Substitutions in an antibody Fv against transcription factor E

The binder covers a largely helical face of the target, rich in charged and polar side chains, along with a short loop and an aromatic patch on the neighbouring strands. The target is the HTH TFE/IIEalpha-type domain of transcription factor E from Metallosphaera sedula.

Target sequence: IDQLMKDMARDLLGEDVIDVLSFLLDNKTELTDEEMANKLNVKVNEVRKKLYALAEHGLVSYRRTRDKETGWYVYYWKANVDQIN

Starting Fv: VH: QVQLVQSGAEVKKPGASVKVSCKASGYTFTKYYMHWVRQAPGQGLEWMGYIYPGNGQTKYNEKFKGKATMTSDTSASTAYMELSSLRSDDTAVYYCARETDHSEGFDYWGQGTTVTVSS VL: DIVMTQSPSTLSASVGDRVTITCKASQSIYRMFAWYQQKPGKAPKLLISDALFLHSGVPSRFSGSGSGTEFTLTISSLQPDDFATYFCQQEYDDPYTFGQGTKLEIK

Structure prediction before any mutation:
Amino acid sequence: IDQLMKDMARDLLGEDVIDVLSFLLDNKTELTDEEMANKLNVKVNEVRKKLYALAEHGLVSYRRTRDKETGWYVYYWKANVDQIN
Amino acid sequence: QVQLVQSGAEVKKPGASVKVSCKASGYTFTKYYMHWVRQAPGQGLEWMGYIYPGNGQTKYNEKFKGKATMTSDTSASTAYMELSSLRSDDTAVYYCARETDHSEGFDYWGQGTTVTVSS
Amino acid sequence: DIVMTQSPSTLSASVGDRVTITCKASQSIYRMFAWYQQKPGKAPKLLISDALFLHSGVPSRFSGSGSGTEFTLTISSLQPDDFATYFCQQEYDDPYTFGQGTKLEIK
Repeated sequence: IDQLMKDMARDLLGEDVIDVLSFLLDNKTELTDEEMANKLNVKVNEVRKKLYALAEHGLVSYRRTRDKETGWYVYYWKANVDQIN
Repeated sequence: QVQLVQSGAEVKKPGASVKVSCKASGYTFTKYYMHWVRQAPGQGLEWMGYIYPGNGQTKYNEKFKGKATMTSDTSASTAYMELSSLRSDDTAVYYCARETDHSEGFDYWGQGTTVTVSS
Repeated sequence: DIVMTQSPSTLSASVGDRVTITCKASQSIYRMFAWYQQKPGKAPKLLISDALFLHSGVPSRFSGSGSGTEFTLTISSLQPDDFATYFCQQEYDDPYTFGQGTKLEIK
């Protein structure tokens, strides 16, 4: 299943998105874009554009919450593995 | 109380160089990207590049490669931008601006440093 | 480079008016987009992040919308403090380009 999703993502969007997709598949839980950026040692916006591209094709989804203390929105991302099964 | 305080106005002749400073306070300097943005008189905003003080990584707008050099001094919580081989069209206000830790815009800006290049 | 094109370049309006400013991107940038306000002699201030979300302390009369290539900033009831120049910026790919600006003037 994971390899099928990676193959689909590669065919649709190229190799560049696979590192982000792999993190989501490996973790089995939601991750923030900040967490993925830290693990990949890149700016958050580099991860975010890959996530938006994957979301446009239904391969990932997100929910967002507002942190009351900082006022910032936090995005939690997950892979849509159920849609492949 | 995040604050970015820039060095004062500079008047330079063509061919000279200038180094603008941006002293940060009120946050962990090494954990936020610092951007430089210029605004020529009566003009819009132009992104020049960034530095990440935590590891010294820089990224430049191609237009300013060879013109601008961005550095930081983490012990002084200060970012620097040096402009070399100044020309009259380098006359502008130069801003430092902090990117949010969520990469959602530039939430704090320095007051700007006016650099005037004239004969 | 991604070109950000604002319209109109200048907008004249009265206190209490509803105003809308548009910014178009030369390619899809999803919602990786911000609006800034700048008053003469001052640094820009962040108004809207991620195309839609008000930055802390920004009055609720400001709102943003859009995704992809077209984005709008709306002020529902213009106040005297809102006469300024407004810039859009894309945050999708470096160089992180700004629009040319929209000057909002009192009528």

All structures and outcomes here are computed predictions, untested by experiment. Binder residues are marked HC (heavy chain) or LC (light chain), unmarked residues belong to the target, and numbering runs sequentially along each chain. Each variant is built on and compared with the template, the best design so far.

1. For LC phenylalanine 53 to valine, the prediction is essentially unaltered binding. The ring lies against Arg64, while valine touches Tyr73 instead, perhaps an even trade. The starting design remains the template.

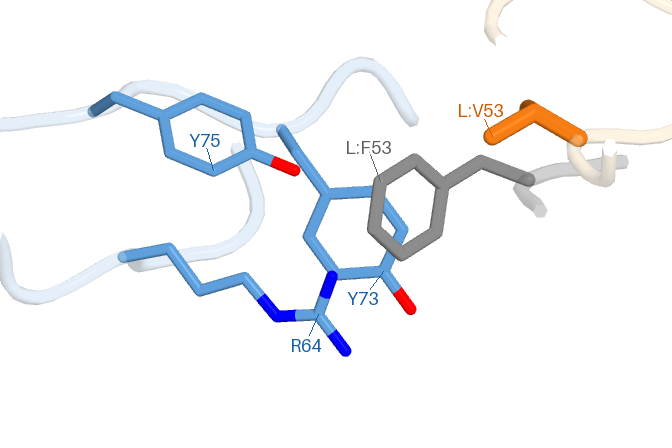
LC phenylalanine 53 to valine, with the old side chain gray, the new one orange, and target Arg64, Tyr73 and Tyr75 blue. Here and below, any dashes link polar atoms that lie close in one sampled model; the discussion ignores those that don't recur across predictions.

2. When it comes to LC phenylalanine 53 to leucine, predicted binding gets better. Leucine keeps Arg64 and adds Tyr73 and Tyr75, suggesting that a flexible hydrophobic side chain fits the strands well in this setting. This becomes the template.

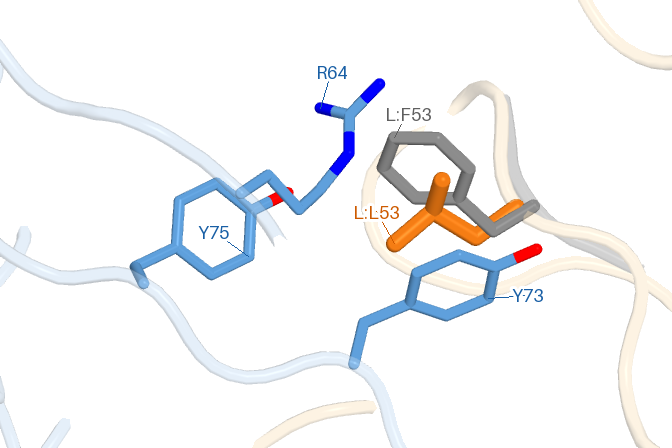
LC leucine replacing phenylalanine 53, near Arg64, Tyr73 and Tyr75.

3. Introduced into the template, LC methionine 32 to aspartate gives a severely compromised predicted affinity. Methionine nestles among Asn45, Arg48, Lys49 and Tyr52, whereas aspartate only hydrogen bonds to Tyr52. Burying a short, charged side chain is probably costly, even beside basic residues.

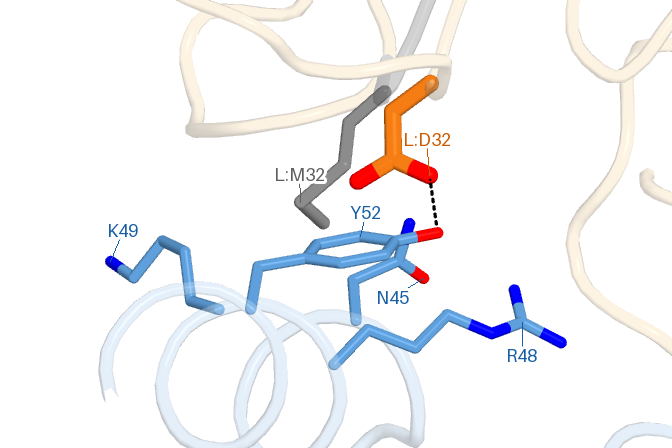
LC methionine 32 to aspartate, with Asn45, Arg48, Lys49 and Tyr52.

4. The computed result for HC serine 103 to histidine is much the same binding. Both residues touch Asn45 and make a backbone hydrogen bond with Arg48, so the ring seems to add little. The template stays.

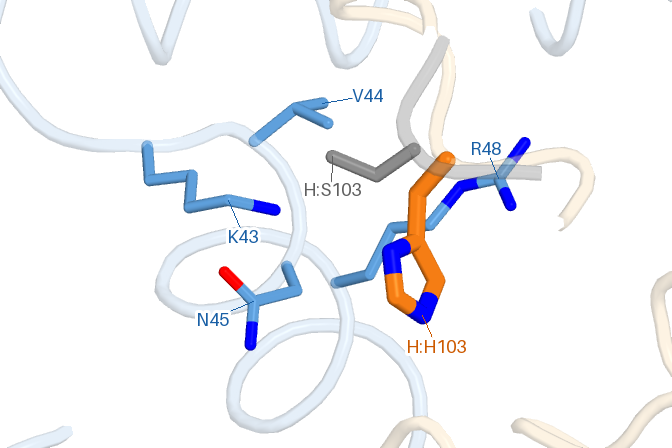
HC serine 103 to histidine, with Lys43, Val44, Asn45 and Arg48.

5. With HC serine 103 to valine, LC methionine 32 to lysine and LC leucine 53 to arginine, predicted binding gets far worse. No reliable arrangement of the complex emerges. New positive charges near Arg48, Lys49 and Arg64 could be repelled, but no substitution can be singled out.

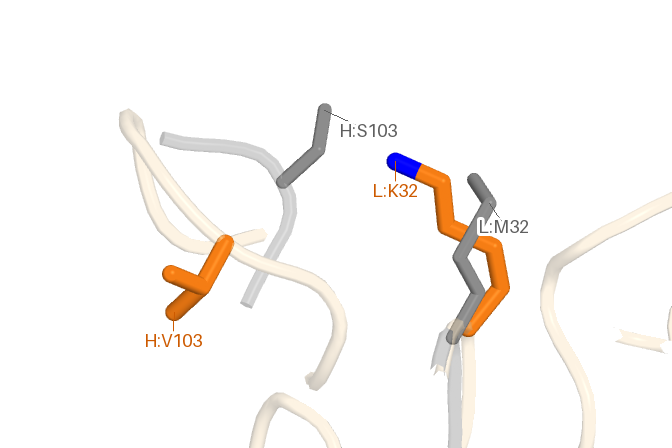
LC methionine 32 to lysine and HC serine 103 to valine, with the old binder overlaid on the new pose and no target residue close enough to draw.

6. Placed in the template, LC tyrosine 96 to glutamate roughly conserves modelled affinity and is not kept. A hydrogen bond to Asn45 gives way to a salt bridge with Lys43, apparently of similar worth.

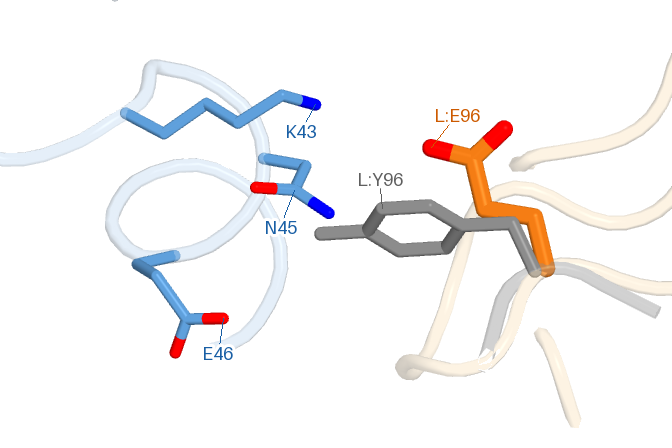
LC tyrosine 96 to glutamate, with Lys43, Asn45 and Glu46.

7. The prediction for LC tyrosine 92 to tryptophan is impaired binding. Tryptophan still rests on Lys49, but the backbone hydrogen bond goes, as does the contact between LC Met32 and that lysine. The larger ring may disturb the local fit.

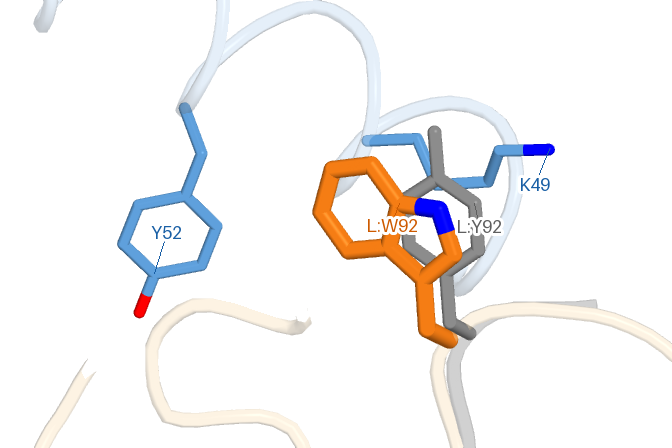
LC tyrosine 92 to tryptophan, with Lys49 and Tyr52.

8. As for LC aspartate 50 to tyrosine, predicted binding gets worse. Tyrosine retains the hydrogen bonds to Tyr52 and Tyr75 and adds packing against Tyr75, so its own contacts do not explain the decline. Nearby, LC Arg31 loses hold of Tyr52.

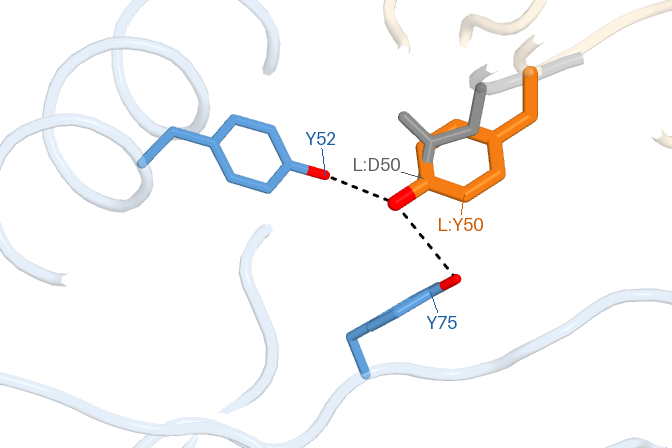
LC aspartate 50 to tyrosine, with Tyr52 and Tyr75.

9. Introduced together, HC serine 103 to asparagine, LC leucine 53 to asparagine and LC glutamate 91 to tyrosine compromise the expected affinity. The backbone hydrogen bond at HC 103 moves from Arg48 to Asn45, LC Asn53 keeps only Tyr73, and LC Tyr91 loses the backbone bond to Asn45. Any of these could contribute.

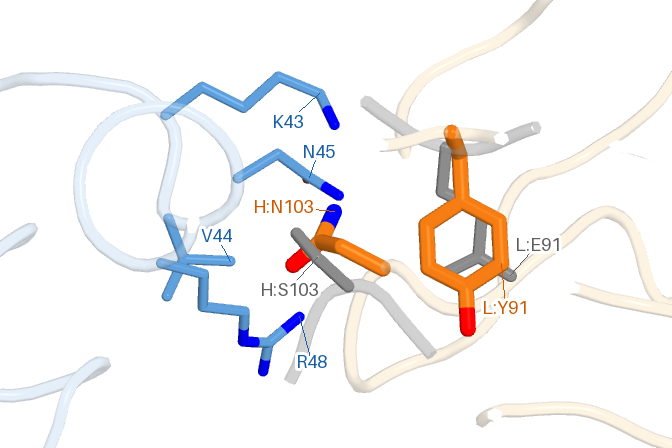
HC serine 103 to asparagine and LC glutamate 91 to tyrosine, with Lys43, Val44, Asn45 and Arg48.

10. For HC serine 103 to isoleucine, LC methionine 32 to glutamine and LC tyrosine 92 to glutamate, the prediction is greatly impaired binding. The original residues all engage the helical stretch from Asn45 to Tyr52. The variant cannot be placed with confidence, so there are no trustworthy new contacts to interpret.

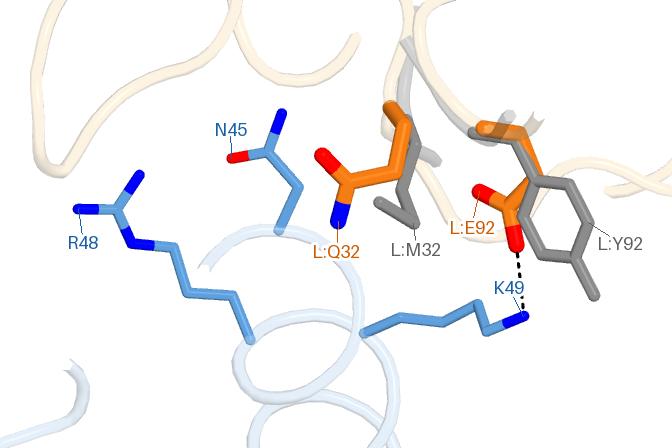
LC methionine 32 to glutamine and LC tyrosine 92 to glutamate near Asn45, Arg48 and Lys49, with the old binder overlaid on the new pose.

11. With HC glutamate 104 to methionine, HC aspartate 107 to tryptophan and LC aspartate 50 to isoleucine, predicted binding stays about where it was. HC 104 remains peripheral, HC Trp107 makes fuller contact with Trp72, and LC Ile50 trades hydrogen bonds for packing against Tyr75. Gains and losses may cancel, and the template stays.

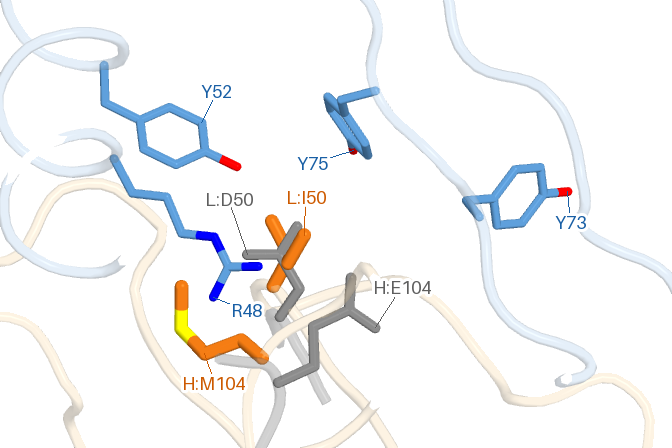
LC aspartate 50 to isoleucine and HC glutamate 104 to methionine, with Arg48, Tyr52, Tyr73 and Tyr75.

12. Combined, HC aspartate 101 to glycine, LC methionine 32 to phenylalanine and LC leucine 53 to phenylalanine weaken the modelled affinity. Glycine removes a like-charge pairing with Glu34, and both rings keep their predecessors' partners, which leaves the loss unexplained at these sites. Elsewhere, HC Thr100 leaves Trp72 and LC Arg31 leaves Tyr52.

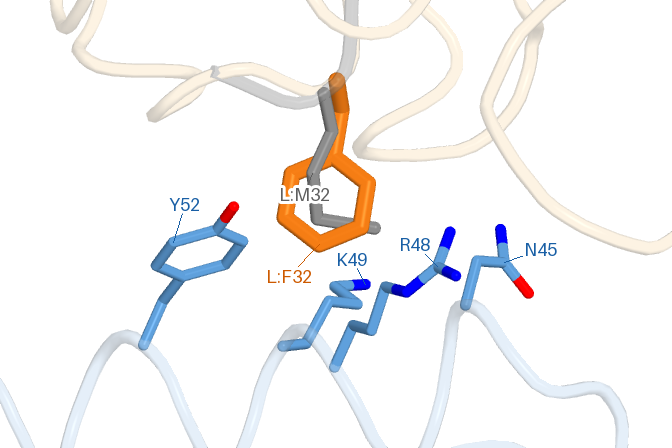
LC methionine 32 to phenylalanine, with Asn45, Arg48, Lys49 and Tyr52.

13. The computed result for LC methionine 32 to glutamine alone is roughly unaltered binding, and methionine stays. Its broad packing is replaced by a hydrogen bond to Arg48. Glutamine is neutral and about as long as methionine, which may be why it is tolerated where aspartate is not.

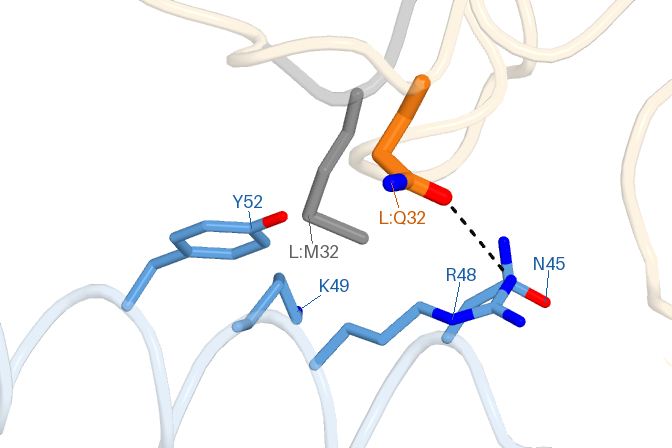
LC methionine 32 to glutamine, with Asn45, Arg48, Lys49 and Tyr52.

14. When it comes to HC serine 103 to asparagine, LC methionine 32 to phenylalanine and LC leucine 53 to phenylalanine, predicted binding gets far worse. HC Asn103 bonds to Lys43 and loses the backbone bond with Arg48, LC Phe32 keeps the helix contacts, and LC Phe53 reaches only Tyr73. Enlarging two side chains beside Asn45 might strain the fit.

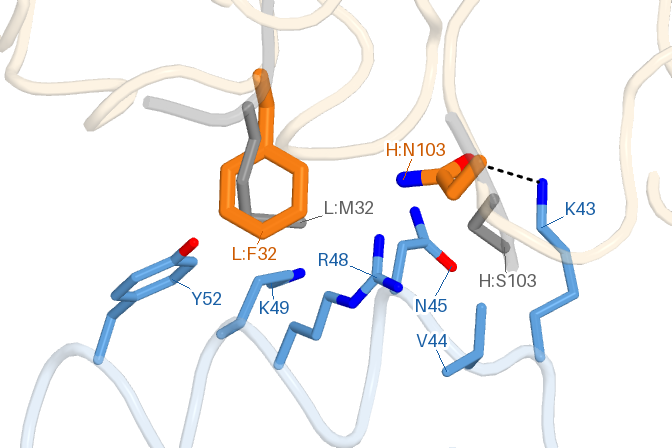
LC methionine 32 to phenylalanine and HC serine 103 to asparagine, with Lys43, Asn45, Arg48, Lys49 and Tyr52.

15. Introduced together, HC glutamate 104 to aspartate, LC aspartate 50 to phenylalanine and LC leucine 53 to asparagine lower the predicted affinity. HC Asp104 only grazes Arg48. LC Phe50 lies against Arg48 and Tyr75 without the old hydrogen bonds, while LC Asn53 shifts to Trp72 and the Tyr73 backbone. Swapping polar and hydrophobic character at both LC sites may match the strands less well.

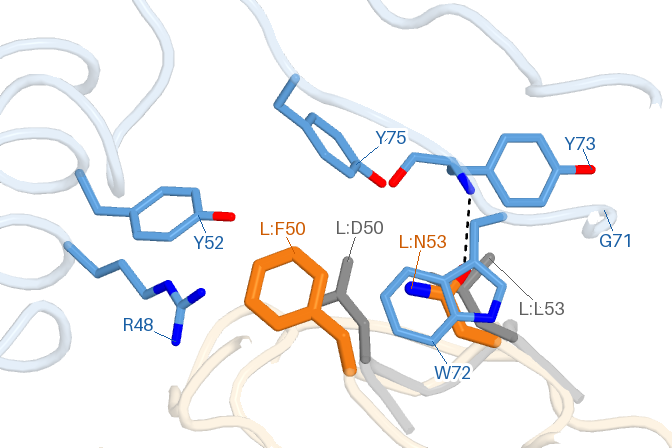
LC leucine 53 to asparagine and LC aspartate 50 to phenylalanine near Arg48, Tyr52, Trp72, Tyr73 and Tyr75, with the old binder overlaid on the new pose.

16. The prediction for LC arginine 31 to alanine is slightly improved binding. Arginine hydrogen bonds to Tyr52 and Tyr62 but sits near the positive Arg64, whereas alanine just brushes Tyr52. Relief of that repulsion may narrowly outweigh the lost bonds, and HC Glu104 also gains a salt bridge with Arg48. This becomes the template.

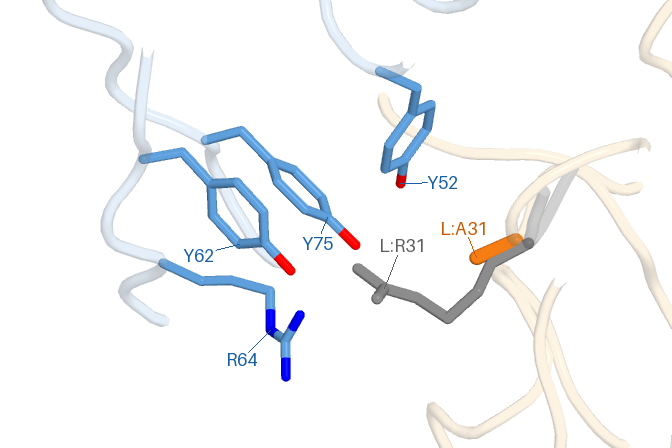
LC arginine 31 to alanine, with Tyr52, Tyr62, Arg64 and Tyr75.

17. With HC threonine 100 to proline, HC aspartate 101 to glutamine and LC leucine 53 to phenylalanine, predicted binding gets better. Proline keeps the Trp72 contact and may stiffen the loop. Glutamine replaces a negative charge near Glu34 with a hydrogen bond to Asn38, and phenylalanine touches Arg64 and Tyr73 as leucine does. Their separate contributions are unknown, and all three are kept.

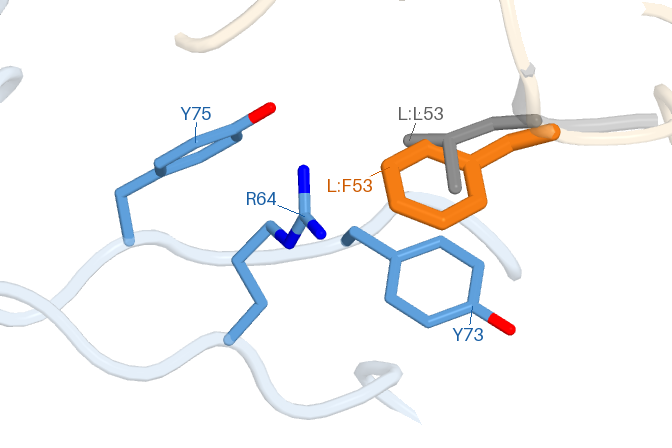
LC leucine 53 to phenylalanine, with Arg64, Tyr73 and Tyr75.

Variant 17 is the best overall, with a confidently modelled interface and far better predicted binding than the start. It carries HC Pro100, HC Gln101 and LC Ala31, with LC 53 back at its original phenylalanine.

Final Fv: VH: QVQLVQSGAEVKKPGASVKVSCKASGYTFTKYYMHWVRQAPGQGLEWMGYIYPGNGQTKYNEKFKGKATMTSDTSASTAYMELSSLRSDDTAVYYCAREPQHSEGFDYWGQGTTVTVSS VL: DIVMTQSPSTLSASVGDRVTITCKASQSIYAMFAWYQQKPGKAPKLLISDALFLHSGVPSRFSGSGSGTEFTLTISSLQPDDFATYFCQQEYDDPYTFGQGTKLEIK

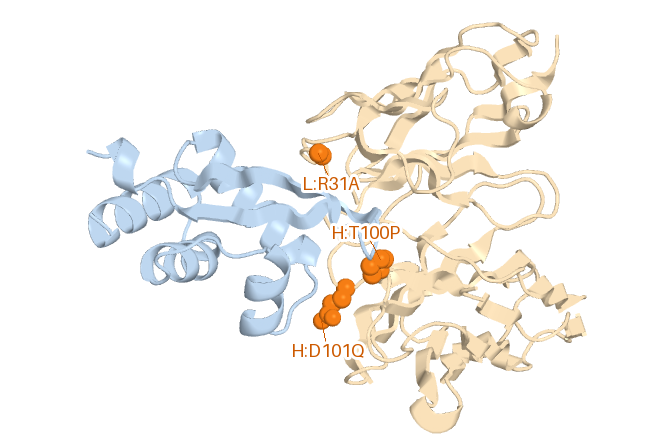
The final complex, with the target pale blue, the binder pale orange and side chains that differ from the start as orange spheres.

For this target, the predictions favor acidic partners for its basic residues: HC Glu99 and LC Glu91 for Lys43, HC Glu104 and LC Asp50 for Arg48, and LC Asp93 for Lys49. Along the helix, they favor a flexible, neutral side chain at LC 32, with LC Tyr30 and LC Tyr92 alongside. On the strands, leucine or phenylalanine at LC 53 covers Arg64 and Tyr73, the preference apparently depending on context, while HC Pro100, HC His102 and HC Ser103 gather around Trp72.

They also appear to favor removing like-charge neighbours, with a small neutral residue at LC 31 and a neutral polar one at HC 101, although the latter is only tested in combination. They argue against aspartate at LC 32, tryptophan at LC 92, tyrosine at LC 50, and changing HC 103 and LC 32 together, which fares very poorly in every combination tried. Extra bulk or an added contact is not by itself a sign of better predicted binding.